The target is a GAF domain-containing protein from Marinospirillum, possibly a single domain of it.

Target sequence: MTTRGKKHLDEMMPQLGQICSQGFRRVAHYCRKQFQVPVAAIGMREGRHVRLYFSQDGQQRLLVDDALCGLPLVIPGEQIFIRDLELVPEEMQPHLALALGVRSYVGVPIFLRQQLVGSLNLADHQPRDFSSKEIARLKELAKWTGNLMELHL

Starting minibinder sequence: MKEEEVEKLIKKQIKEIKKEFKKYLPEIKESNLIIIRKYPFKKGGKIFYKAIVYIVNKNNFSEEQKERIKKFYRKVIEIQKKYKKEYEKLQ

Co-folded model of the target and the binder:
């Protein structure tokens, strides 16, 4: 991605996210069924914020550094996995994670033309393992989500 | 606000958190410790910085490890309170 292309993509992201929003919700819904989790969401980066698209209606806009779905955007790696938030003091937990009763979390990055633009996130109300096969499947869905977005460029 | 002095304090805060992590959990790789600088926020006319700290893991912690993790987090809270005072002095 060229510097000019990166700047142009950043400017398009809010509109592109809204155009793809129903596709994002369908991916999240599929993830809830496939992985048997109560919470699945796609997060799209908007500057210092991330906009969450859940499997049901509604969007939320959170600061990147105050959201679990922001972790794949700021930490190098292929996935972020937290088996159980039990040990994390409540004052250190993100507000939305507390409100939703999140105990476990896995997130993977979403790329669009090699640009990190978002995350695909699963969360559960109880401690949870995800196998290597399940994580690989989640990464495939994240790649599919980036491909969906590319069709609208 | 003196942005360079704030950044120096944040680095010191993170260094102290890492030091306590190595003390309480020497068997856990530092790469499993996630420290994220929280976006600065304003409360009561003063600016605060907070580090968000997680320990990621693929496997369960033993009950003995869980107790050491709890002690580690208590130290993180103490460190956060200490540095809150330092950030307030920069106003």

All structures and outcomes described here come from computational prediction, and none has been measured in an experiment.

The first design carries V56I, in a binder loop where Val56 only grazes the target's Phe81. Predicted binding is essentially unchanged. Ile56 makes the same marginal contact, so its extra methyl group appears to find little to grip. The starting sequence remains the best design so far.

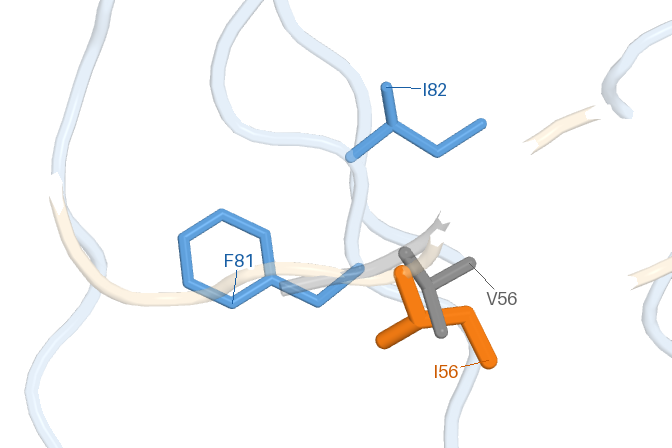
V56I beside the target's Phe81 and Ile82, with the old side chain in gray, the new one in orange and target residues in blue. Dashes in these pictures mark polar contacts in a single prediction; the text follows the consensus of the predictions, so the two can differ.

I77K changes a residue in the binder's second helix that rests against the target's Pro89, Glu91 and Met92. The substitution is expected to reduce affinity and is not kept. Lys77 forms a salt bridge with Glu91 but gives up the packing, which suggests that an exposed ion pair is a poor exchange for nonpolar contact here.

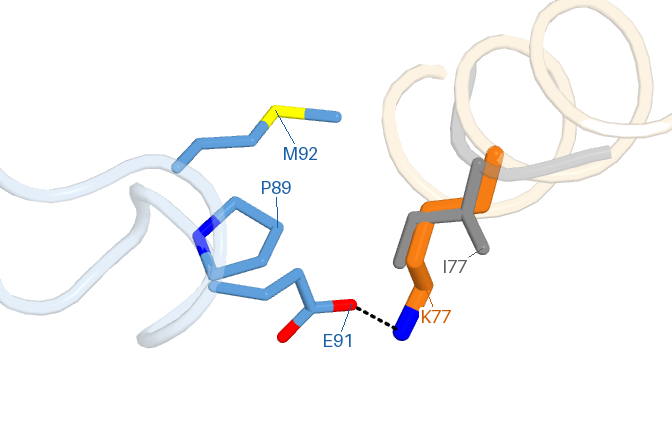
I77K with the target's Pro89, Glu91 and Met92.

In the same helix, I69M replaces an isoleucine lying against the target's Leu87. This design comes out behind in the prediction and is set aside. Met69 still touches Leu87, while the binder's Ile36 loses contact with the target's Val74. The local contacts do not explain the result, although flexible methionine may fit less snugly than branched isoleucine.

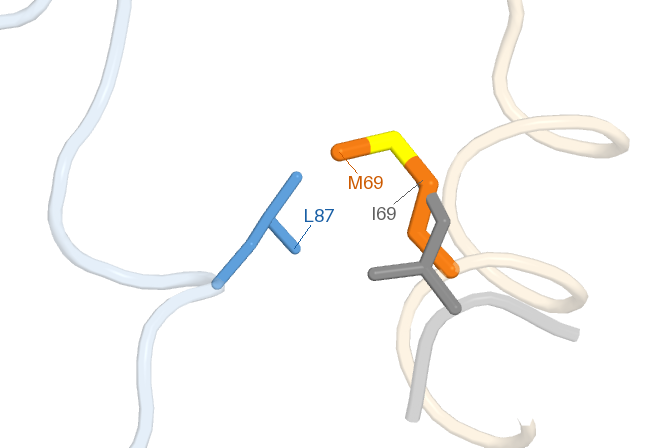
I69M with the target's Leu87.

Y39K alters a binder loop residue whose side chain leans on and hydrogen-bonds to the target's Arg48, and whose backbone bonds to the target's Asp65. The substitution is predicted to be tolerated, with no gain, and Tyr39 stays. Lys39 makes no stable contact with the target, so the tyrosine's interactions seem dispensable, or are offset by a new contact between the binder's Phe61 and the target's Leu87.

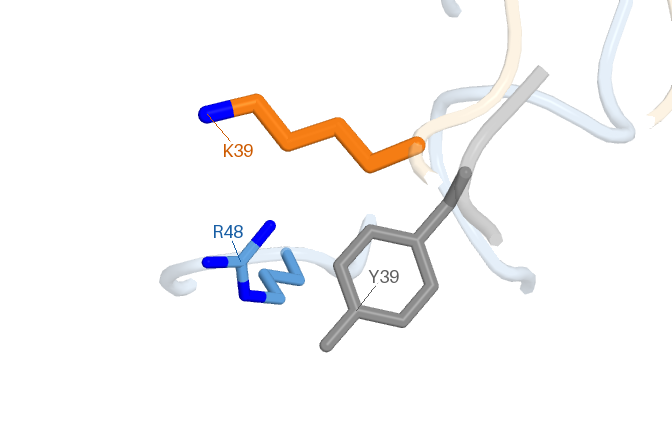
Y39K near the target's Arg48, with the old binder laid onto the new pose.

R37M falls in the binder's first strand, where Arg37 just brushes the target's Asp65. It is expected to enhance affinity, and this becomes the best design so far. Met37 has no lasting target contact. Elsewhere, the binder's Ile52 and Phe61 gain contacts with the target's Met92 and Leu87, respectively, while its Ile36, Tyr54 and Lys70 lose some packing. The benefit is probably indirect, perhaps through how the strand sits within the binder.

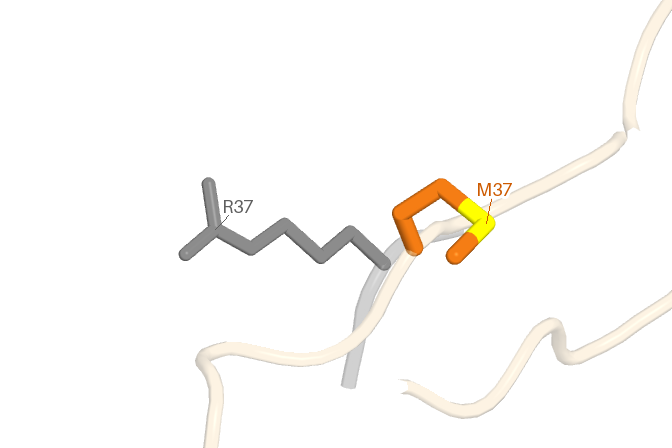
R37M, with no target residue close enough to be drawn.

On the R37M background, K38Q replaces a loop lysine that lies against the target's Asp65. The result is a predicted loss, so Lys38 is retained. Gln38 preserves the contact and adds a hydrogen bond to the backbone of Asp65. It also removes a positive charge beside the target's Asp65 and Asp66, which plausibly costs more than the new bond returns.

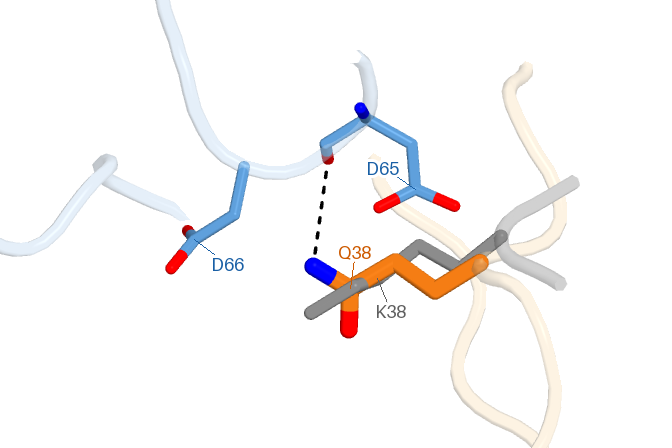
K38Q with the target's Asp65 and Asp66.

K70E reverses the charge of a residue in the binder's second helix that now only skims the target's Leu87. It is predicted to diminish binding and is dropped. Glu70 touches Leu87 just as lightly, so direct contacts offer no explanation. One possibility is repulsion from the target's Asp84 and Glu86, which lie in the same segment.

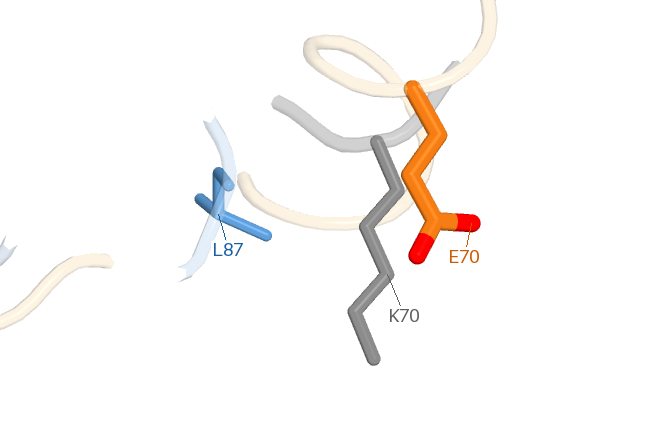
K70E with the target's Leu87.

The next design combines K66I and Y73L, both in the second helix. The binder's Lys66 rests on the target's Leu87, and its Tyr73 spans Leu87, Val88, Pro89 and Met92. The pair is predicted to be damaging, and neither substitution is kept. Ile66 hardly reaches Leu87, and Leu73 holds only Pro89. New contacts from the binder's Val56 and Asn57 accompany losses at its Tyr39 and Lys58. Reduced coverage of the target's nonpolar patch is a likely cause, but the effect cannot be assigned to either substitution alone.

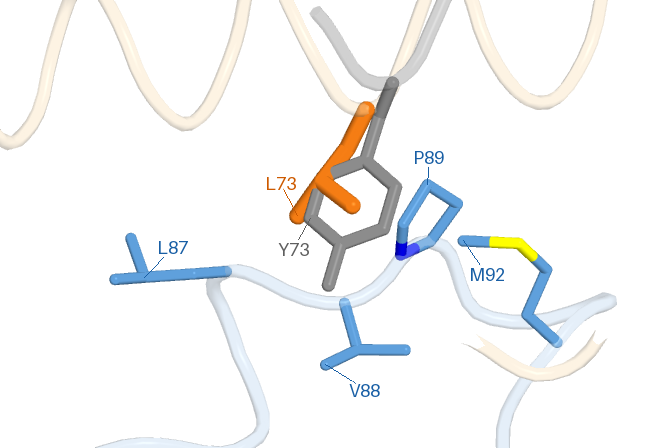
Y73L with the target's Leu87, Val88, Pro89 and Met92.

I52N puts a polar side chain in the binder's third strand, where Ile52 contacts the target's Met92. This design comes out ahead in the prediction and becomes the best design so far, carrying R37M and I52N. Asn52 keeps the Met92 contact, reaches the target's Gln93 and hydrogen-bonds to its Asp66. Among other shifts, the binder's Val53 gains contact with Met92, and its Tyr54 exchanges the target's Val88 for Pro94. A small amide probably suits this spot because it can pack while also satisfying a nearby carboxylate.

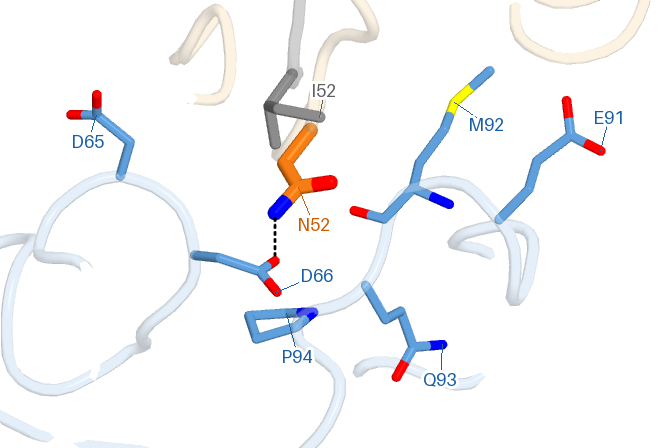
I52N with the target's Asp65, Asp66, Glu91, Met92, Gln93 and Pro94.

Further along that strand, Y54V replaces a tyrosine nestled among the target's Leu68, Leu71, Ile82, Leu85 and Pro94. The predicted loss is large, and the substitution is discarded. Val54 reaches only Ile82, and the binder's Asn52 trades its bond to the target's Asp66 for one to the backbone of Asp65. Valine is nonpolar but apparently much too short to fill the pocket occupied by the aromatic ring.

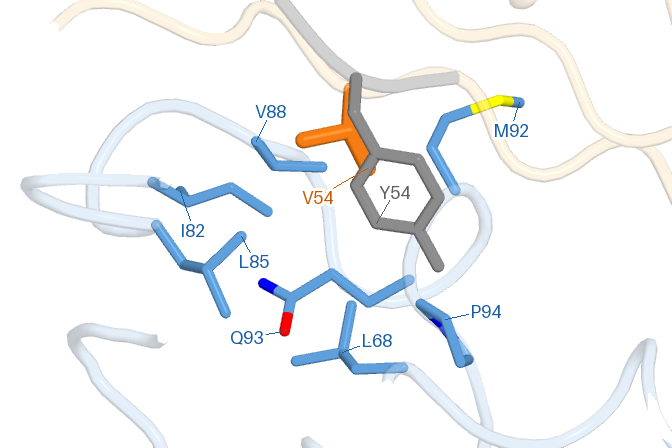
Y54V with the target's Leu68, Ile82, Leu85, Val88, Met92, Gln93 and Pro94.

I77P changes the binder's Ile77, which in the best design so far sits against the target's Pro89. Affinity is expected to fall, so isoleucine stays. Pro77 touches the target's Met92 instead. Proline lacks a backbone amide hydrogen and may disturb the helix, and like lysine at this position it forfeits the Pro89 contact, which may be the common cause.

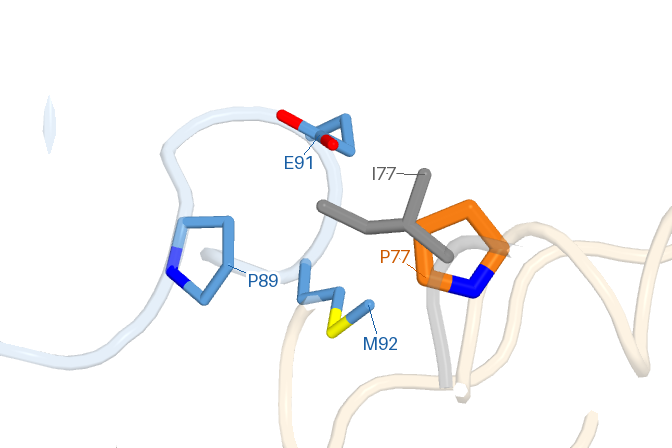
I77P with the target's Pro89, Glu91 and Met92.

K66Y introduces an aromatic ring where the binder's Lys66 meets the target's Leu87. The prediction places this design level with the best design so far, and it is not adopted. Tyr66 maintains the Leu87 contact. The binder's Val56 and Asn57 gain interactions, while its Ile34 and Asn60 lose some. A positive charge therefore seems unnecessary at position 66.

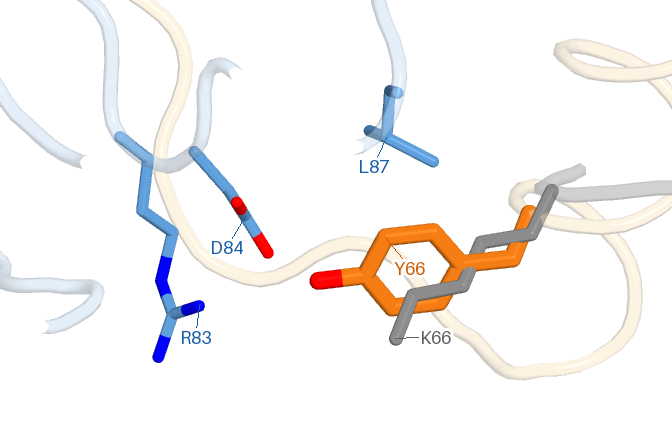
K66Y with the target's Arg83, Asp84 and Leu87.

K66R replaces the same lysine, again starting from its contact with the target's Leu87. It too is predicted to be tolerated without benefit, and Lys66 remains. Arg66 stays against Leu87 and adds a salt bridge to the target's Glu86. That ion pair may be too exposed to water to contribute much.

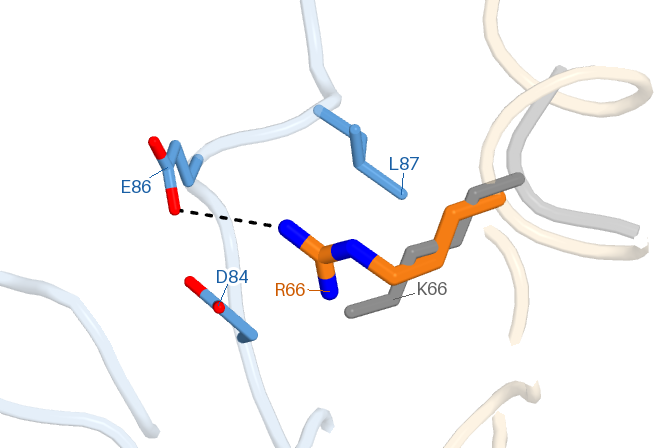
K66R with the target's Asp84, Glu86 and Leu87.

Another design pairs Y39K with V56T. The binder's Tyr39 contacts and hydrogen-bonds to the target's Arg48, while its Val56 lies at the fringe of the target's Phe81. No appreciable change in binding is predicted, and the pair is not carried forward. Lys39 has no persistent target contact, and Thr56 only grazes Phe81 and Ile82. The binder's Lys50 gains a salt bridge to the target's Asp66 and a hydrogen bond to the backbone of Gln93, which may balance the lost tyrosine contacts.

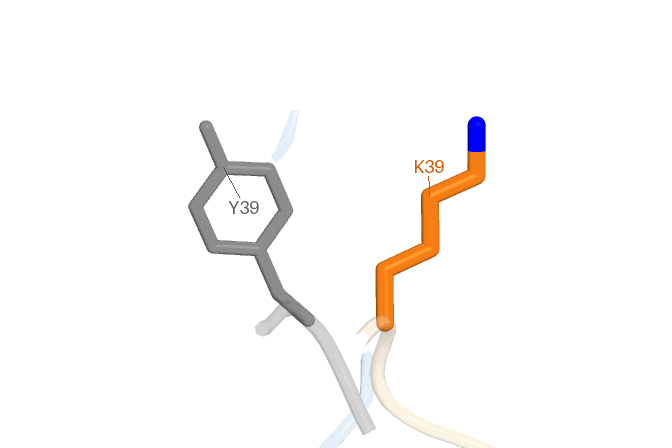
Y39K with the old binder laid onto the new pose and no target residue close enough to be drawn.

Y54R places a long, charged side chain where the binder's Tyr54 contacts the target's Leu68, Leu71, Ile82, Leu85 and Pro94. It is predicted to be severely damaging and is rejected. The modelled complex has no reliable arrangement, so no new contacts can be assigned. Burying a charge among these nonpolar residues is probably costly, and together with the valine result this suggests that the pocket needs both bulk and hydrophobic character.

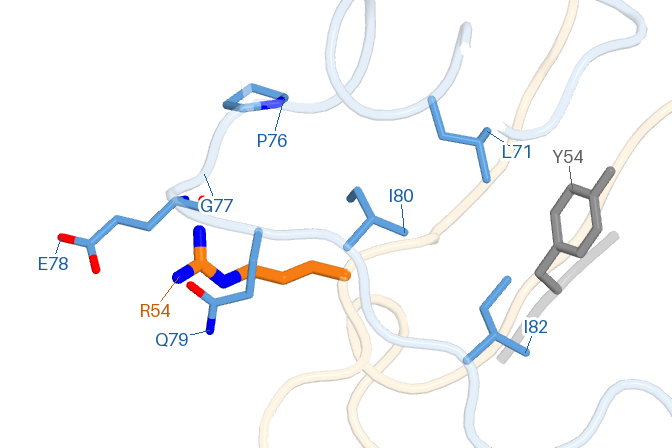
Y54R laid onto the earlier design's pose, with the target's Leu71, Pro76, Gly77, Glu78, Gln79, Ile80 and Ile82.

K38R exchanges one basic residue for another where the binder's Lys38 now lies against the target's Asp66. Predicted affinity holds steady, and Lys38 is kept. Arg38 forms a salt bridge with Asp66 and hydrogen bonds to the backbone of the target's Glu91 and Gln93, while the binder's Ile34 and Asn60 lose packing. Set beside the glutamine result, this suggests that positive charge matters more here than additional hydrogen bonds.

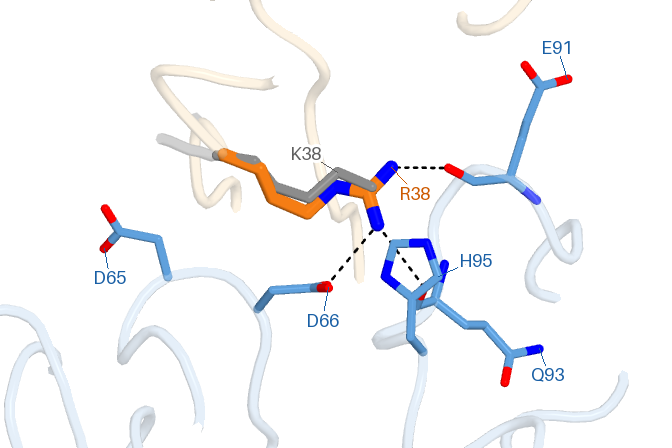
K38R with the target's Asp65, Asp66, Glu91, Gln93 and His95.

Y39K is next combined with K50Q. The binder's Tyr39 rests on and hydrogen-bonds to the target's Arg48, whereas Lys50, in the binder's third strand, has no consistent target contact. The combination is predicted to boost binding, and both substitutions are kept. Lys39 lies against the target's Arg48 and Leu63, despite sharing the arginine's charge, and Gln50 stays clear of the target. The binder's Val56 gains contacts with the target's Ile80 and Ile82, and its Asn57 bonds to the backbone of Gln79, while its Ile34 and Asn60 lose contacts. Similar shifts appear with K66Y without benefit, so they do not explain the gain. Y39K alone is neutral on an earlier background, but K50Q is never tested alone, and the credit belongs to the pair.

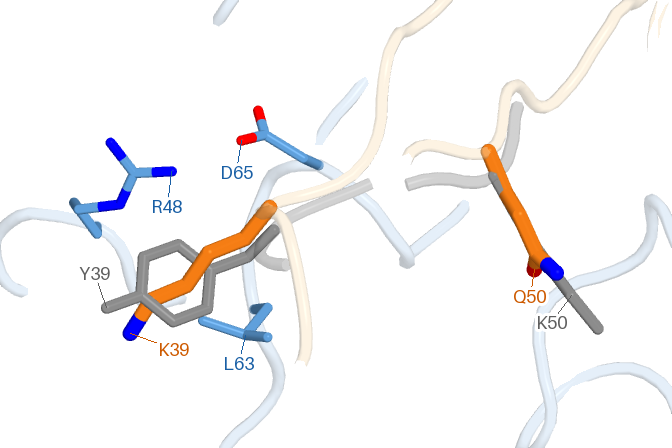
Y39K and K50Q with the target's Arg48, Leu63 and Asp65.

The best design overall carries R37M, Y39K, K50Q and I52N. It comes out far ahead of the starting sequence in the prediction, and its interface is modelled with confidence.

Final sequence: MKEEEVEKLIKKQIKEIKKEFKKYLPEIKESNLIIIMKKPFKKGGKIFYQANVYIVNKNNFSEEQKERIKKFYRKVIEIQKKYKKEYEKLQ

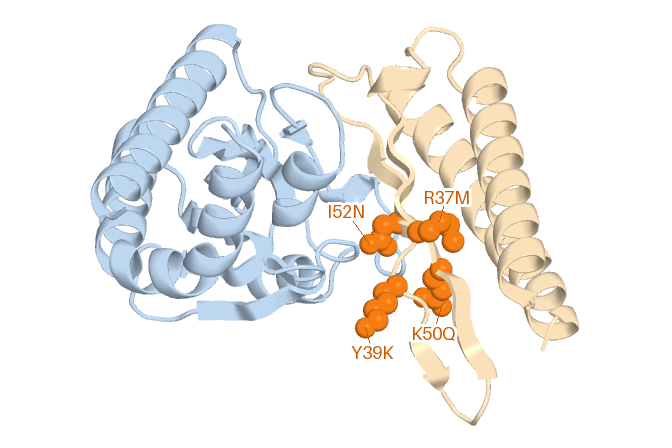
The whole final complex, with the target in pale blue, the binder in pale orange and the side chains that differ from the start as orange spheres.

For this target, the predictions favor a large aromatic residue at binder position 54, filling the pocket formed by the target's Leu68, Leu71, Ile82, Leu85 and Pro94. They also favor nonpolar coverage of the target's Leu87 to Met92 segment by the binder's Ile69, Tyr73, Val76 and Ile77, with lysine, arginine or tyrosine acceptable at position 66. Beside the target's Asp65 and Asp66, the preference is for a positive side chain at binder position 38 and a small hydrogen-bonding amide at 52. Methionine at 37 and the pairing of Lys39 with Gln50 are favored for less clear reasons. The binder's Ile34 and Ile36 add nonpolar contacts, and its Asn57 and Asn59 bond to the target's backbone, although none of these is tested by substitution.

The predictions argue most strongly against a small or charged residue at binder position 54. They also disfavor lysine or proline at 77, methionine at 69, glutamine at 38, glutamate at 70 and the combination of Ile66 with Leu73. An added salt bridge does not by itself bring a predicted gain on this surface, and it is best not obtained at the expense of nonpolar packing.